# Fitting a nanobody to a DUF5615 family PIN-like protein

This site on a bacterial DUF5615 family PIN-like protein poses a problem of mixed chemistry. Its helices and loops put greasy side chains close to acids, bases and backbone groups. A binder has to cover the greasy parts without stripping water from polar groups that get no partner in return.

The target sequence: MKLLFDQNISPRLVRRLADIYADSIHIREIGLRDADDSVIWDYAKLHDFTIVSKDSDFQQRSLLYGSPPKFIWLRVGN

The starting nanobody: QVQLQESGGGLVQPGGSLRLSCAASGRSISRAPASWFRQAPGKEREFVAVAIAIDGTIFYADSVQGRFTVSRDDAKNTVYLQMNSLKPEDTAVYYCAIDVVRGPFDSERYWGQGTQVTVSS

Co-folded model of the target and the binder:
Amino acid sequence: MKLLFDQNISPRLVRRLADIYADSIHIREIGLRDADDSVIWDYAKLHDFTIVSKDSDFQQRSLLYGSPPKFIWLRVGN
Amino acid sequence: QVQLQESGGGLVQPGGSLRLSCAASGRSISRAPASWFRQAPGKEREFVAVAIAIDGTIFYADSVQGRFTVSRDDAKNTVYLQMNSLKPEDTAVYYCAIDVVRGPFDSERYWGQGTQVTVSS
């Protein structure tokens, strides 16, 4: 399982999760900063990433469209 | 470390075409993701397209899909946005952006100054 980290995930959490899940990347590394959520969704689907985000839009998309991509919704603060 | 200069904007009739250029200096951008954004008066800047350098995949906003095409010329260190079938709703200042990786999970984004596109009768 490889993770695609959305914006605003703490750097410490990103590093800890990426140490466990090889080949994980952040959206900033591939130019998806400030891209539409649909683009992030489609990229993750195309490349078999699991999206990690605090954004409820991805949860709504997951319920509506199902996997792929898989989605991990972080509901923790800051 | 990277300077970007957009050009090619102007006034065009609905249905017309324009080609925007984003020339980079200071660094080769052949391996850097390149994006186009636009900002209409009174609105927030919005995503238009992104070219992902590592695999060549290009994504477009739904509003421009099928009408706009992104390409690159690595020899000229330049990214292009070909805009066809232009509509009044496409009127905006268009900005290019290049992302340069600074380390694991992070990058620095560089912006051009913007070029005005006006679609009007």
């Amino acid at each position: 399982m490889k993770l695609l980290f959305d914006q605003n995930i703490s750097p410490r959490l990103v590093r800890r999760l990426a140490d466990i899940y090889a080949d994980s990347i952040h959206i900033r590394e591939i130019g998806l900063r400030d891209a539409d959520d649909s683009v992030i969704w489609d990229y993750a689907k195309l490349h078999d990433f699991t999206i990690v985000s605090k954004d409820s839009d991805f949860q709504q998309r997951s319920l509506l469209y199902g996997s792929p991509p898989k989605f991990i919704w972080l509901r923790v603060g800051n | 470390q990277v300077q970007l200069q957009e050009s090619g904007g102007g006034l065009v009739q609905p249905g017309g075409s324009l080609r925007l250029s984003c020339a980079a200096s200071g660094r080769s951008i052949s391996r850097a993701p390149a994006s186009w954004f636009r900002q209409a008066p009174g609105k927030e800047r919005e995503f238009v397209a992104v070219a992902i350098a590592i695999d060549g995949t290009i994504f477009y906003a739904d509003s421009v899909q099928g009408r706009f095409t992104v390409s690159r010329d690595d020899a000229k260190n330049t990214v292009y946005l070909q805009m066809n079938s232009l509509k009044p709703e496409d009127t905006a200042v268009y900005y290019c952006a290049i992302d340069v990786v600074r380390g694991p999970f992070d990058s620095e984004r560089y912006w051009g100054q913007g070029t005005q596109v006006t679609v009007s009768s």

Residues are numbered sequentially along each chain, with no antibody numbering scheme. All structures and binding changes here are computed, not measured.

The starting nanobody meets the target with all three binding loops (CDR1, CDR2 and CDR3) and part of its framework. Each variant is built on the best design so far, called the template, and compared with it.

## Ile52Met + Ser107Ala

Does Ile52Met + Ser107Ala do anything to binding?

Prediction: Yes, it strengthens it.

In CDR2, Ile52 lies against the target's Tyr43, while the longer, more flexible methionine also reaches Ile30 and Leu32. In CDR3, alanine gives up serine's hydrogen bond to the backbone of target Arg28, but stays against that residue and bonds through its own backbone to Arg33. The binder's Asp99 also meets target Gly31. Fuller hydrophobic packing is a plausible cause, though neither mutation is tested alone. Both enter the template.

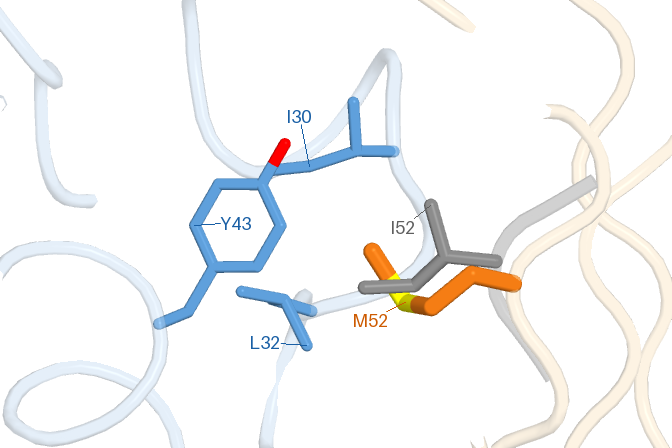
Ile52Met beside target Ile30, Leu32 and Tyr43, with the old side chain gray, the new one orange and target residues blue. In every panel, a dashed line is a polar contact in that particular model; the text follows the consensus of the predictions, so the two can differ.

## Asp106Phe + Arg109Tyr

How does Asp106Phe + Arg109Tyr bind compared with the template?

Prediction: Much more weakly.

Both CDR3 residues carry complementary charges. Asp106 forms a salt bridge with target Arg28, and Arg109 forms one with Asp34 while hydrogen bonding to the backbone of Arg33. Neutral aromatic rings cannot replace those ion pairs, which may be why the variant has no reliable predicted position on the target.

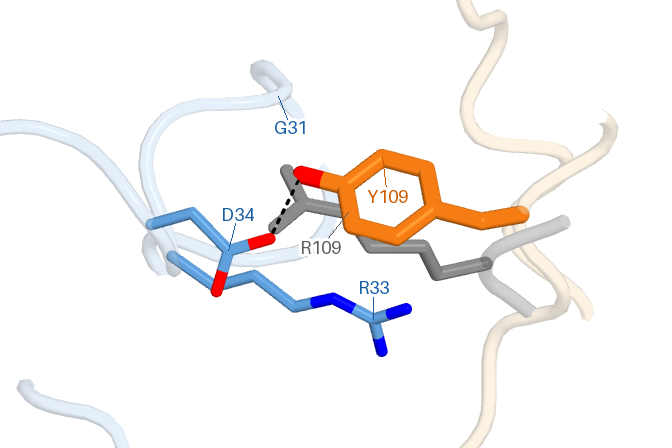
Arg109Tyr near target Gly31, Arg33 and Asp34.

## Asp106Tyr + Ala107Leu

With Asp106Tyr + Ala107Leu, is binding tightened or loosened?

Prediction: Greatly loosened, by the look of it.

Tyrosine removes the charge that pairs with target Arg28, and leucine adds bulk where alanine sits against that same arginine. No trustworthy complex emerges. Lost charge, crowding or both could be responsible.

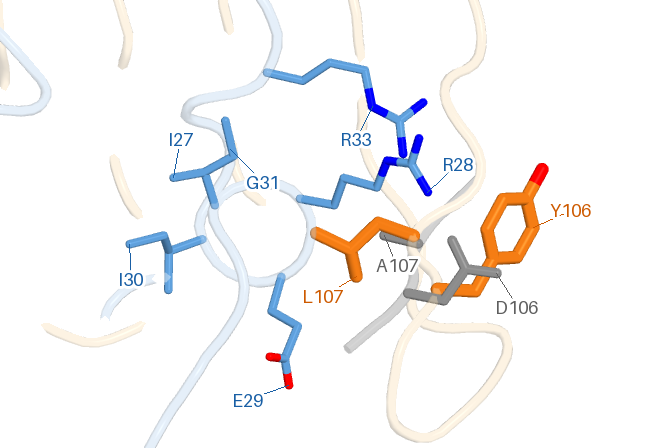
Asp106Tyr + Ala107Leu laid onto the template's pose, near target Arg28, Glu29 and Arg33.

## Phe59Asn

Does Phe59Asn change binding at all?

Prediction: Yes, it weakens it sharply.

Phe59, in CDR2, rests on a target helix at Val39, Asp42 and Tyr43. With asparagine there, the binder's placement becomes uncertain. A small polar amide is probably a poor cover for the valine and the tyrosine ring.

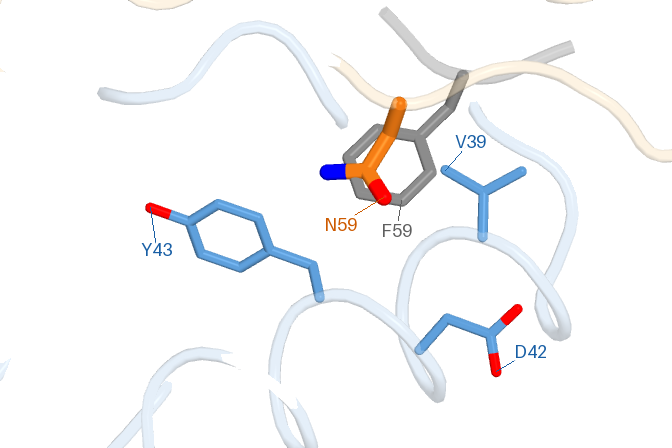
Phe59Asn beside target Val39, Asp42 and Tyr43.

## Phe59Leu

How does the Phe59Leu variant compare with the template?

Prediction: It binds more tightly.

Leucine keeps target Val39 and Tyr43 covered but lets go of Asp42. Nearby, the binder's Asp55 gains a hydrogen bond to Tyr43 and contact with His47, and its Thr57 settles against Tyr43. Some contacts go: binder Phe47 with Asp36, Asp99 with Gly31, and a backbone hydrogen bond from Phe105 to Glu29.

Position 59 seems to need hydrophobic character rather than a ring, and the smaller residue may let CDR2 sit better. Leu59 is carried forward.

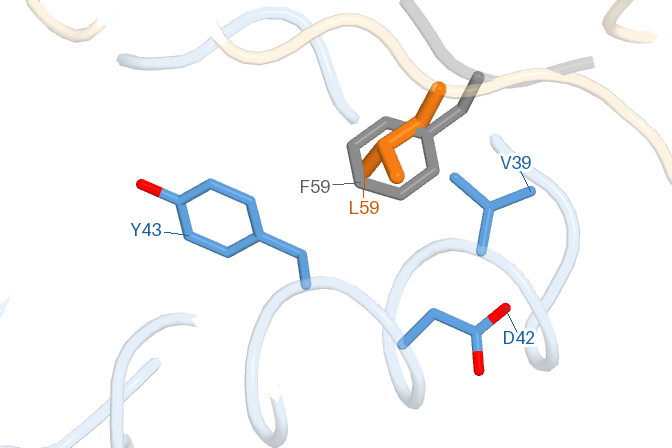
Phe59Leu beside target Val39, Asp42 and Tyr43.

## Phe105Lys

Does Phe105Lys tighten or loosen binding?

Prediction: It appears to loosen it severely.

Phe105, in CDR3, nestles among the target's Val14, Ala18, Ile25 and His26. Lysine replaces that broad ring with a narrow, charged chain, and no dependable binding arrangement is found. Putting a charge on this largely nonpolar patch is likely to be costly.

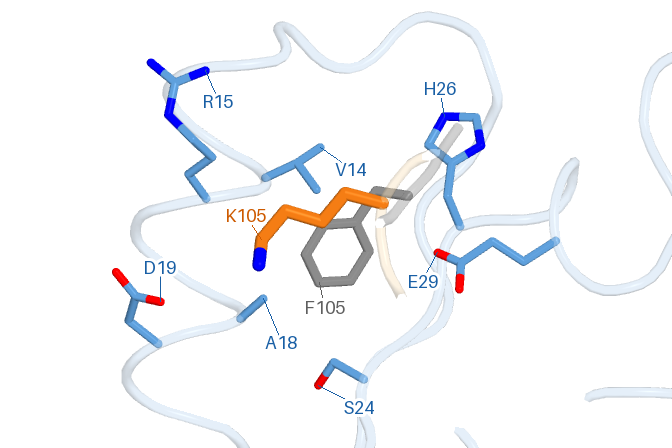
Phe105Lys near target Val14, Ala18 and His26.

## Pro104Val

Does Pro104Val have any effect on binding?

Prediction: Yes, it weakens it.

Neither proline nor valine at this CDR3 position keeps a lasting contact with the target, so contacts do not explain the result. Proline restricts the backbone, and may help hold its neighbor Phe105 in place.

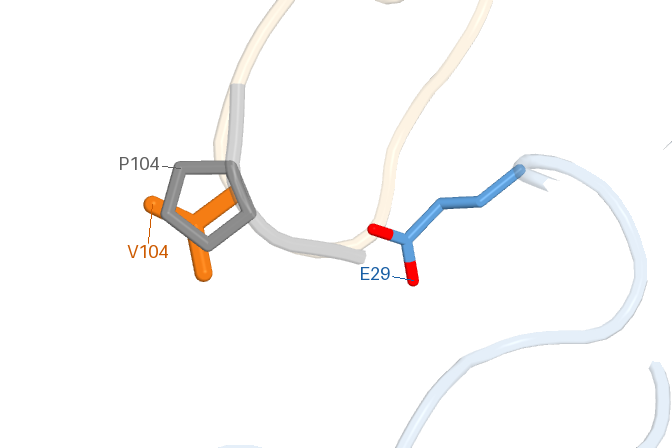
Pro104Val near target Glu29.

## Arg109Gln

How well does Arg109Gln bind next to the template?

Prediction: Far more weakly.

In this template, Arg109 lies along target Arg33 and hydrogen bonds to its backbone, though the salt bridge to Asp34 is absent. Glutamine can donate hydrogen bonds too, but it is shorter and neutral, and the variant cannot be placed with confidence. Arginine's reach and flat, charged tip probably both matter.

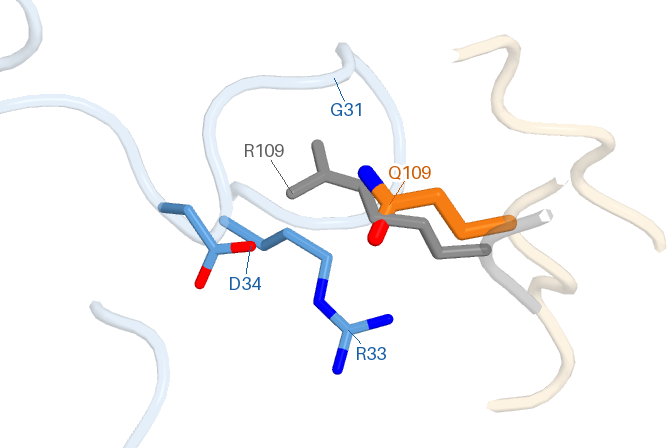
Arg109Gln near target Gly31, Arg33 and Asp34.

## Leu59Met + Gly103Arg

With Leu59Met + Gly103Arg, is the hold tighter or looser?

Prediction: Tighter, it seems.

Methionine keeps leucine's contacts with target Val39 and Tyr43 and recovers Asp42. In CDR3, Gly103 only grazes target Glu29, and arginine finds no stable partner. Yet the binder's Val101 now rests on Glu29, and Phe105 regains its backbone hydrogen bond to it, while Asp55 slips off His47.

The gain could come from methionine's reach, a reshaped CDR3, or both. The two mutations join the template.

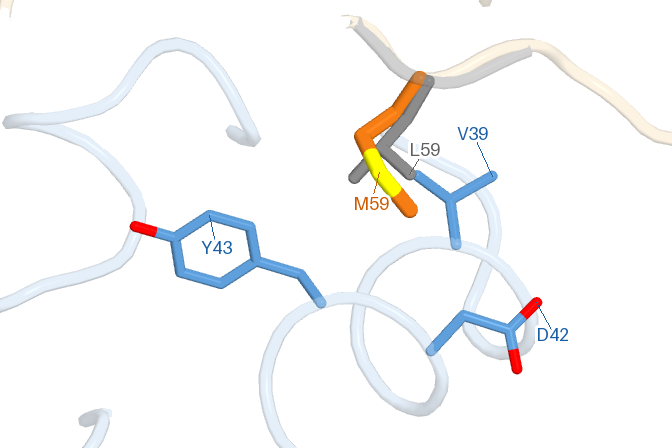
Leu59Met beside target Val39, Asp42 and Tyr43.

## Ser35Asp + Val50Ile

Does Ser35Asp + Val50Ile make any difference to binding?

Prediction: Yes, it weakens it greatly.

Position 35, in CDR1, only brushes target Gly31 as either serine or aspartate. In CDR2, isoleucine extends valine's contact with Gly31 to Leu32, and the binder's Arg109 gains a hydrogen bond to the Gly31 backbone. These added contacts do not explain the loss. An unpaired charge near the interface, or crowding by isoleucine, might.

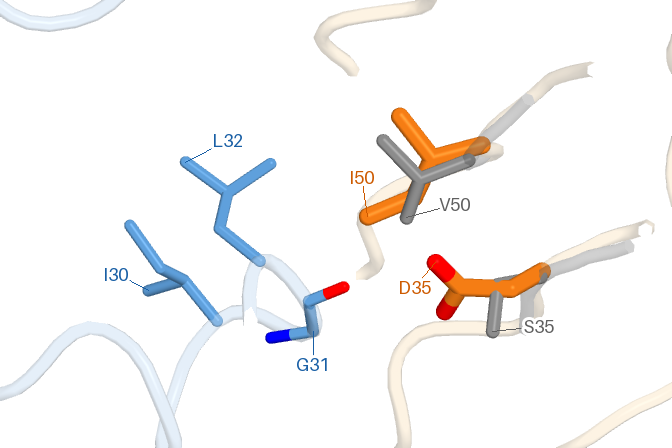
Ser35Asp + Val50Ile near target Ile30, Gly31 and Leu32.

## Phe105Tyr

How does Phe105Tyr bind relative to the template?

Prediction: About as well as the template does.

Tyrosine keeps the contacts with target Val14, Ala18 and Ile25 and the backbone hydrogen bond to Glu29. It loses His26 and Phe5, which phenylalanine also touches in this template. The shared ring apparently does most of the work, and the hydroxyl brings no clear benefit. Phe105 stays.

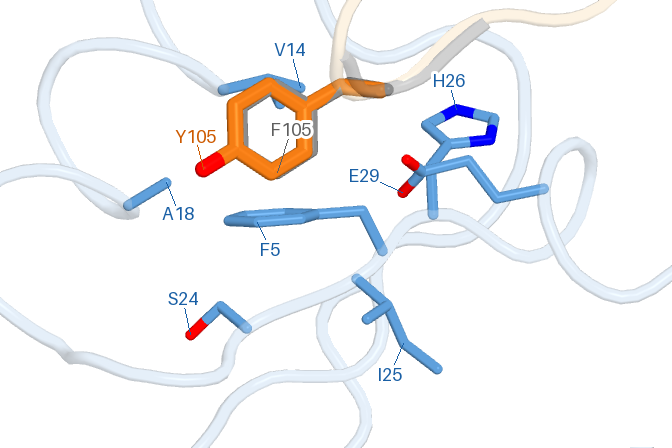
Phe105Tyr among target Phe5, Val14, Ala18, Ile25 and His26.

## Asp55Pro + Asp99Lys

Is binding tightened or loosened by Asp55Pro + Asp99Lys?

Prediction: Loosened a great deal, apparently.

Proline removes Asp55's hydrogen bond to target Tyr43 and constrains CDR2. Asp99, in CDR3, makes only glancing contact with target Arg28 and Gly31, but lysine there would bring a positive charge near that arginine. Either change might account for the lack of a credible complex.

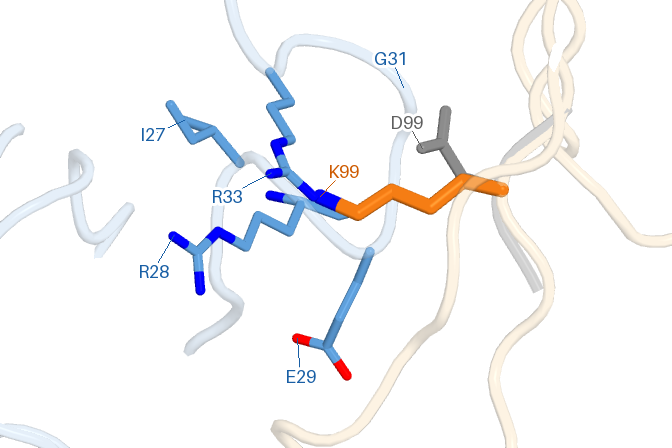
Asp99Lys laid onto the template's pose, near target Arg28 and Gly31.

## Ala107Gln

Does Ala107Gln affect binding?

Prediction: Yes, it weakens it substantially.

Glutamine stays against target Arg28 and adds a hydrogen bond to Arg33. However, the binder's Phe105 loses Ala18, Ile25 and its backbone bond to Glu29. The larger side chain seems to displace the loop, buying a polar contact at the expense of the ring's seat.

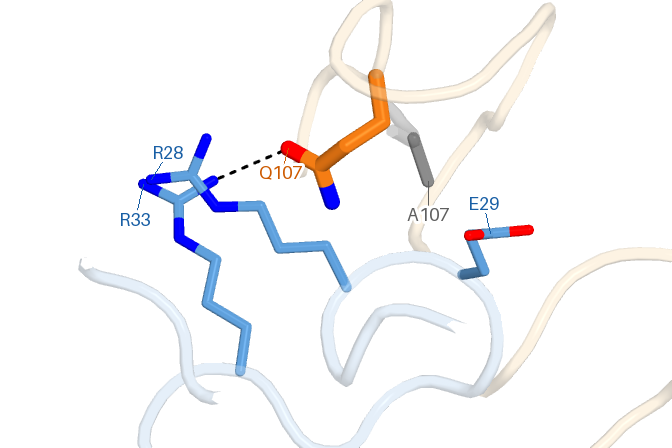
Ala107Gln beside target Arg28, Glu29 and Arg33.

## Val50Gln + Thr57His

How does Val50Gln + Thr57His compare with the template?

Prediction: It binds much more weakly.

Glutamine keeps valine's contact with target Gly31 and adds a hydrogen bond to its backbone. But Thr57 lies on target Tyr43 and hydrogen bonds to His47, and histidine holds on to neither. The binder's Arg109 also loses its bond to the Arg33 backbone. The losses presumably outweigh the gain, though the mutations cannot be judged separately.

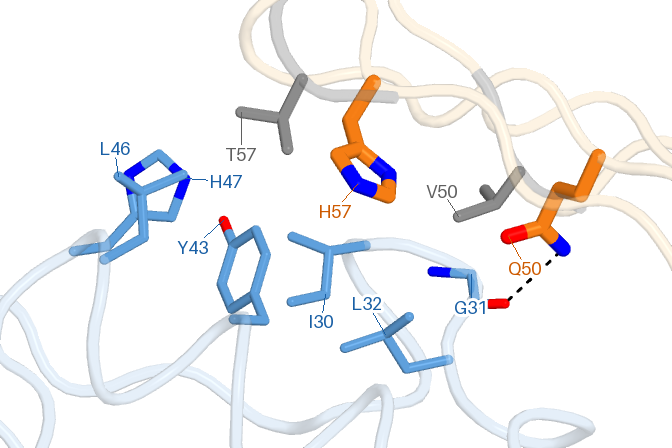
Val50Gln + Thr57His near target Gly31, Tyr43 and His47.

## Phe105Glu + Arg109Tyr

With Phe105Glu + Arg109Tyr, does binding tighten or loosen?

Prediction: By all appearances, it loosens drastically.

Glutamate puts a charge where phenylalanine covers the target's Val14 patch. Tyrosine replaces an arginine that, in this template, both bonds to the Arg33 backbone and pairs with Asp34. The complex cannot be modelled reliably, in keeping with earlier single mutations at both positions.

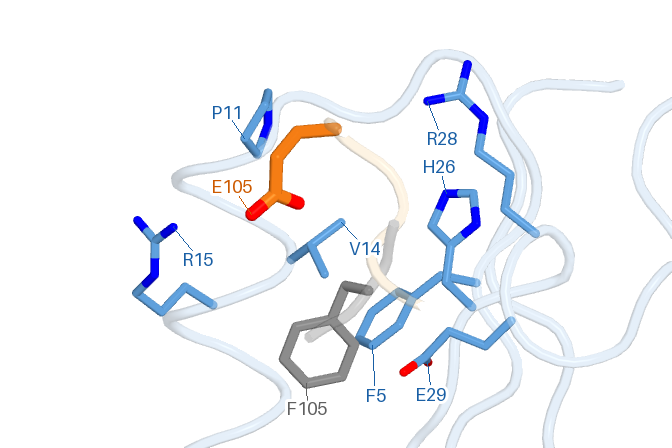
Phe105Glu laid onto the template's pose, near target Phe5, Val14 and His26.

## Phe105Asn + Arg109Lys

Does Phe105Asn + Arg109Lys alter binding?

Prediction: Yes, it weakens it heavily.

Asparagine keeps the backbone bond to target Glu29, but of the ring's packing partners only Val14 remains. Lysine stays beside the like-charged Arg33 while losing both the bond to its backbone and the salt bridge to Asp34. The binder's Asp62 gains a hydrogen bond to target Ser38, evidently too little compensation. Charge alone does not reproduce arginine's contacts here.

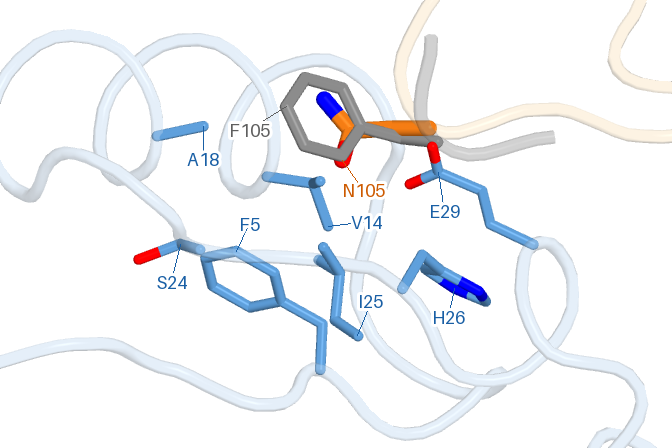
Phe105Asn among target Phe5, Val14, Ala18, Ile25 and His26.

## The resulting design

The best design carries Ile52Met + Phe59Met + Gly103Arg + Ser107Ala. It is predicted to bind far better than the starting nanobody, with a confidently modelled interface.

Its sequence: QVQLQESGGGLVQPGGSLRLSCAASGRSISRAPASWFRQAPGKEREFVAVAMAIDGTIMYADSVQGRFTVSRDDAKNTVYLQMNSLKPEDTAVYYCAIDVVRRPFDAERYWGQGTQVTVSS

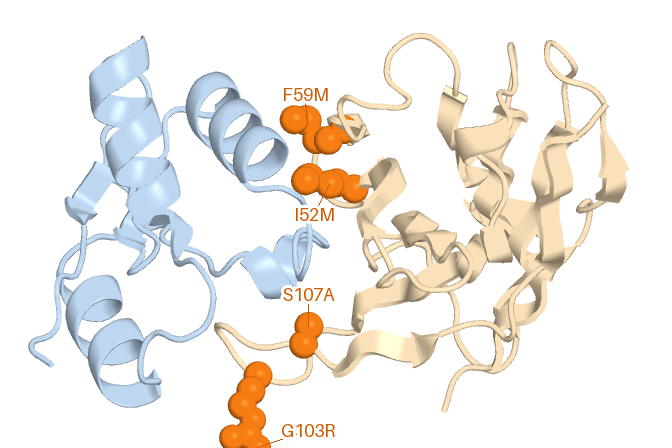
The whole final complex, with the target pale blue, the binder pale orange and side chains that differ from the start as orange spheres.

## What this target wants

The predictions favor hydrophobic cover in two places. The target patch around Val14, Ala18 and Ile25 takes an aromatic ring at binder position 105, either phenylalanine or tyrosine. The surface around target Tyr43 suits nonpolar side chains at 52 and 59, both methionine in the best design, with binder Asp55 and Thr57 hydrogen bonding to Tyr43 and His47.

Along the target's charged loop, the predictions favor binder Arg109 against Arg33 and Asp34, and a small residue at 107. They also support keeping Pro104 and, less directly, Val50 and the Asp106 that pairs with target Arg28, since those two change only alongside other mutations.

They disfavor small polar or charged replacements on the hydrophobic patches, bulk at 107, and new hydrogen bonds that come at the cost of existing packing.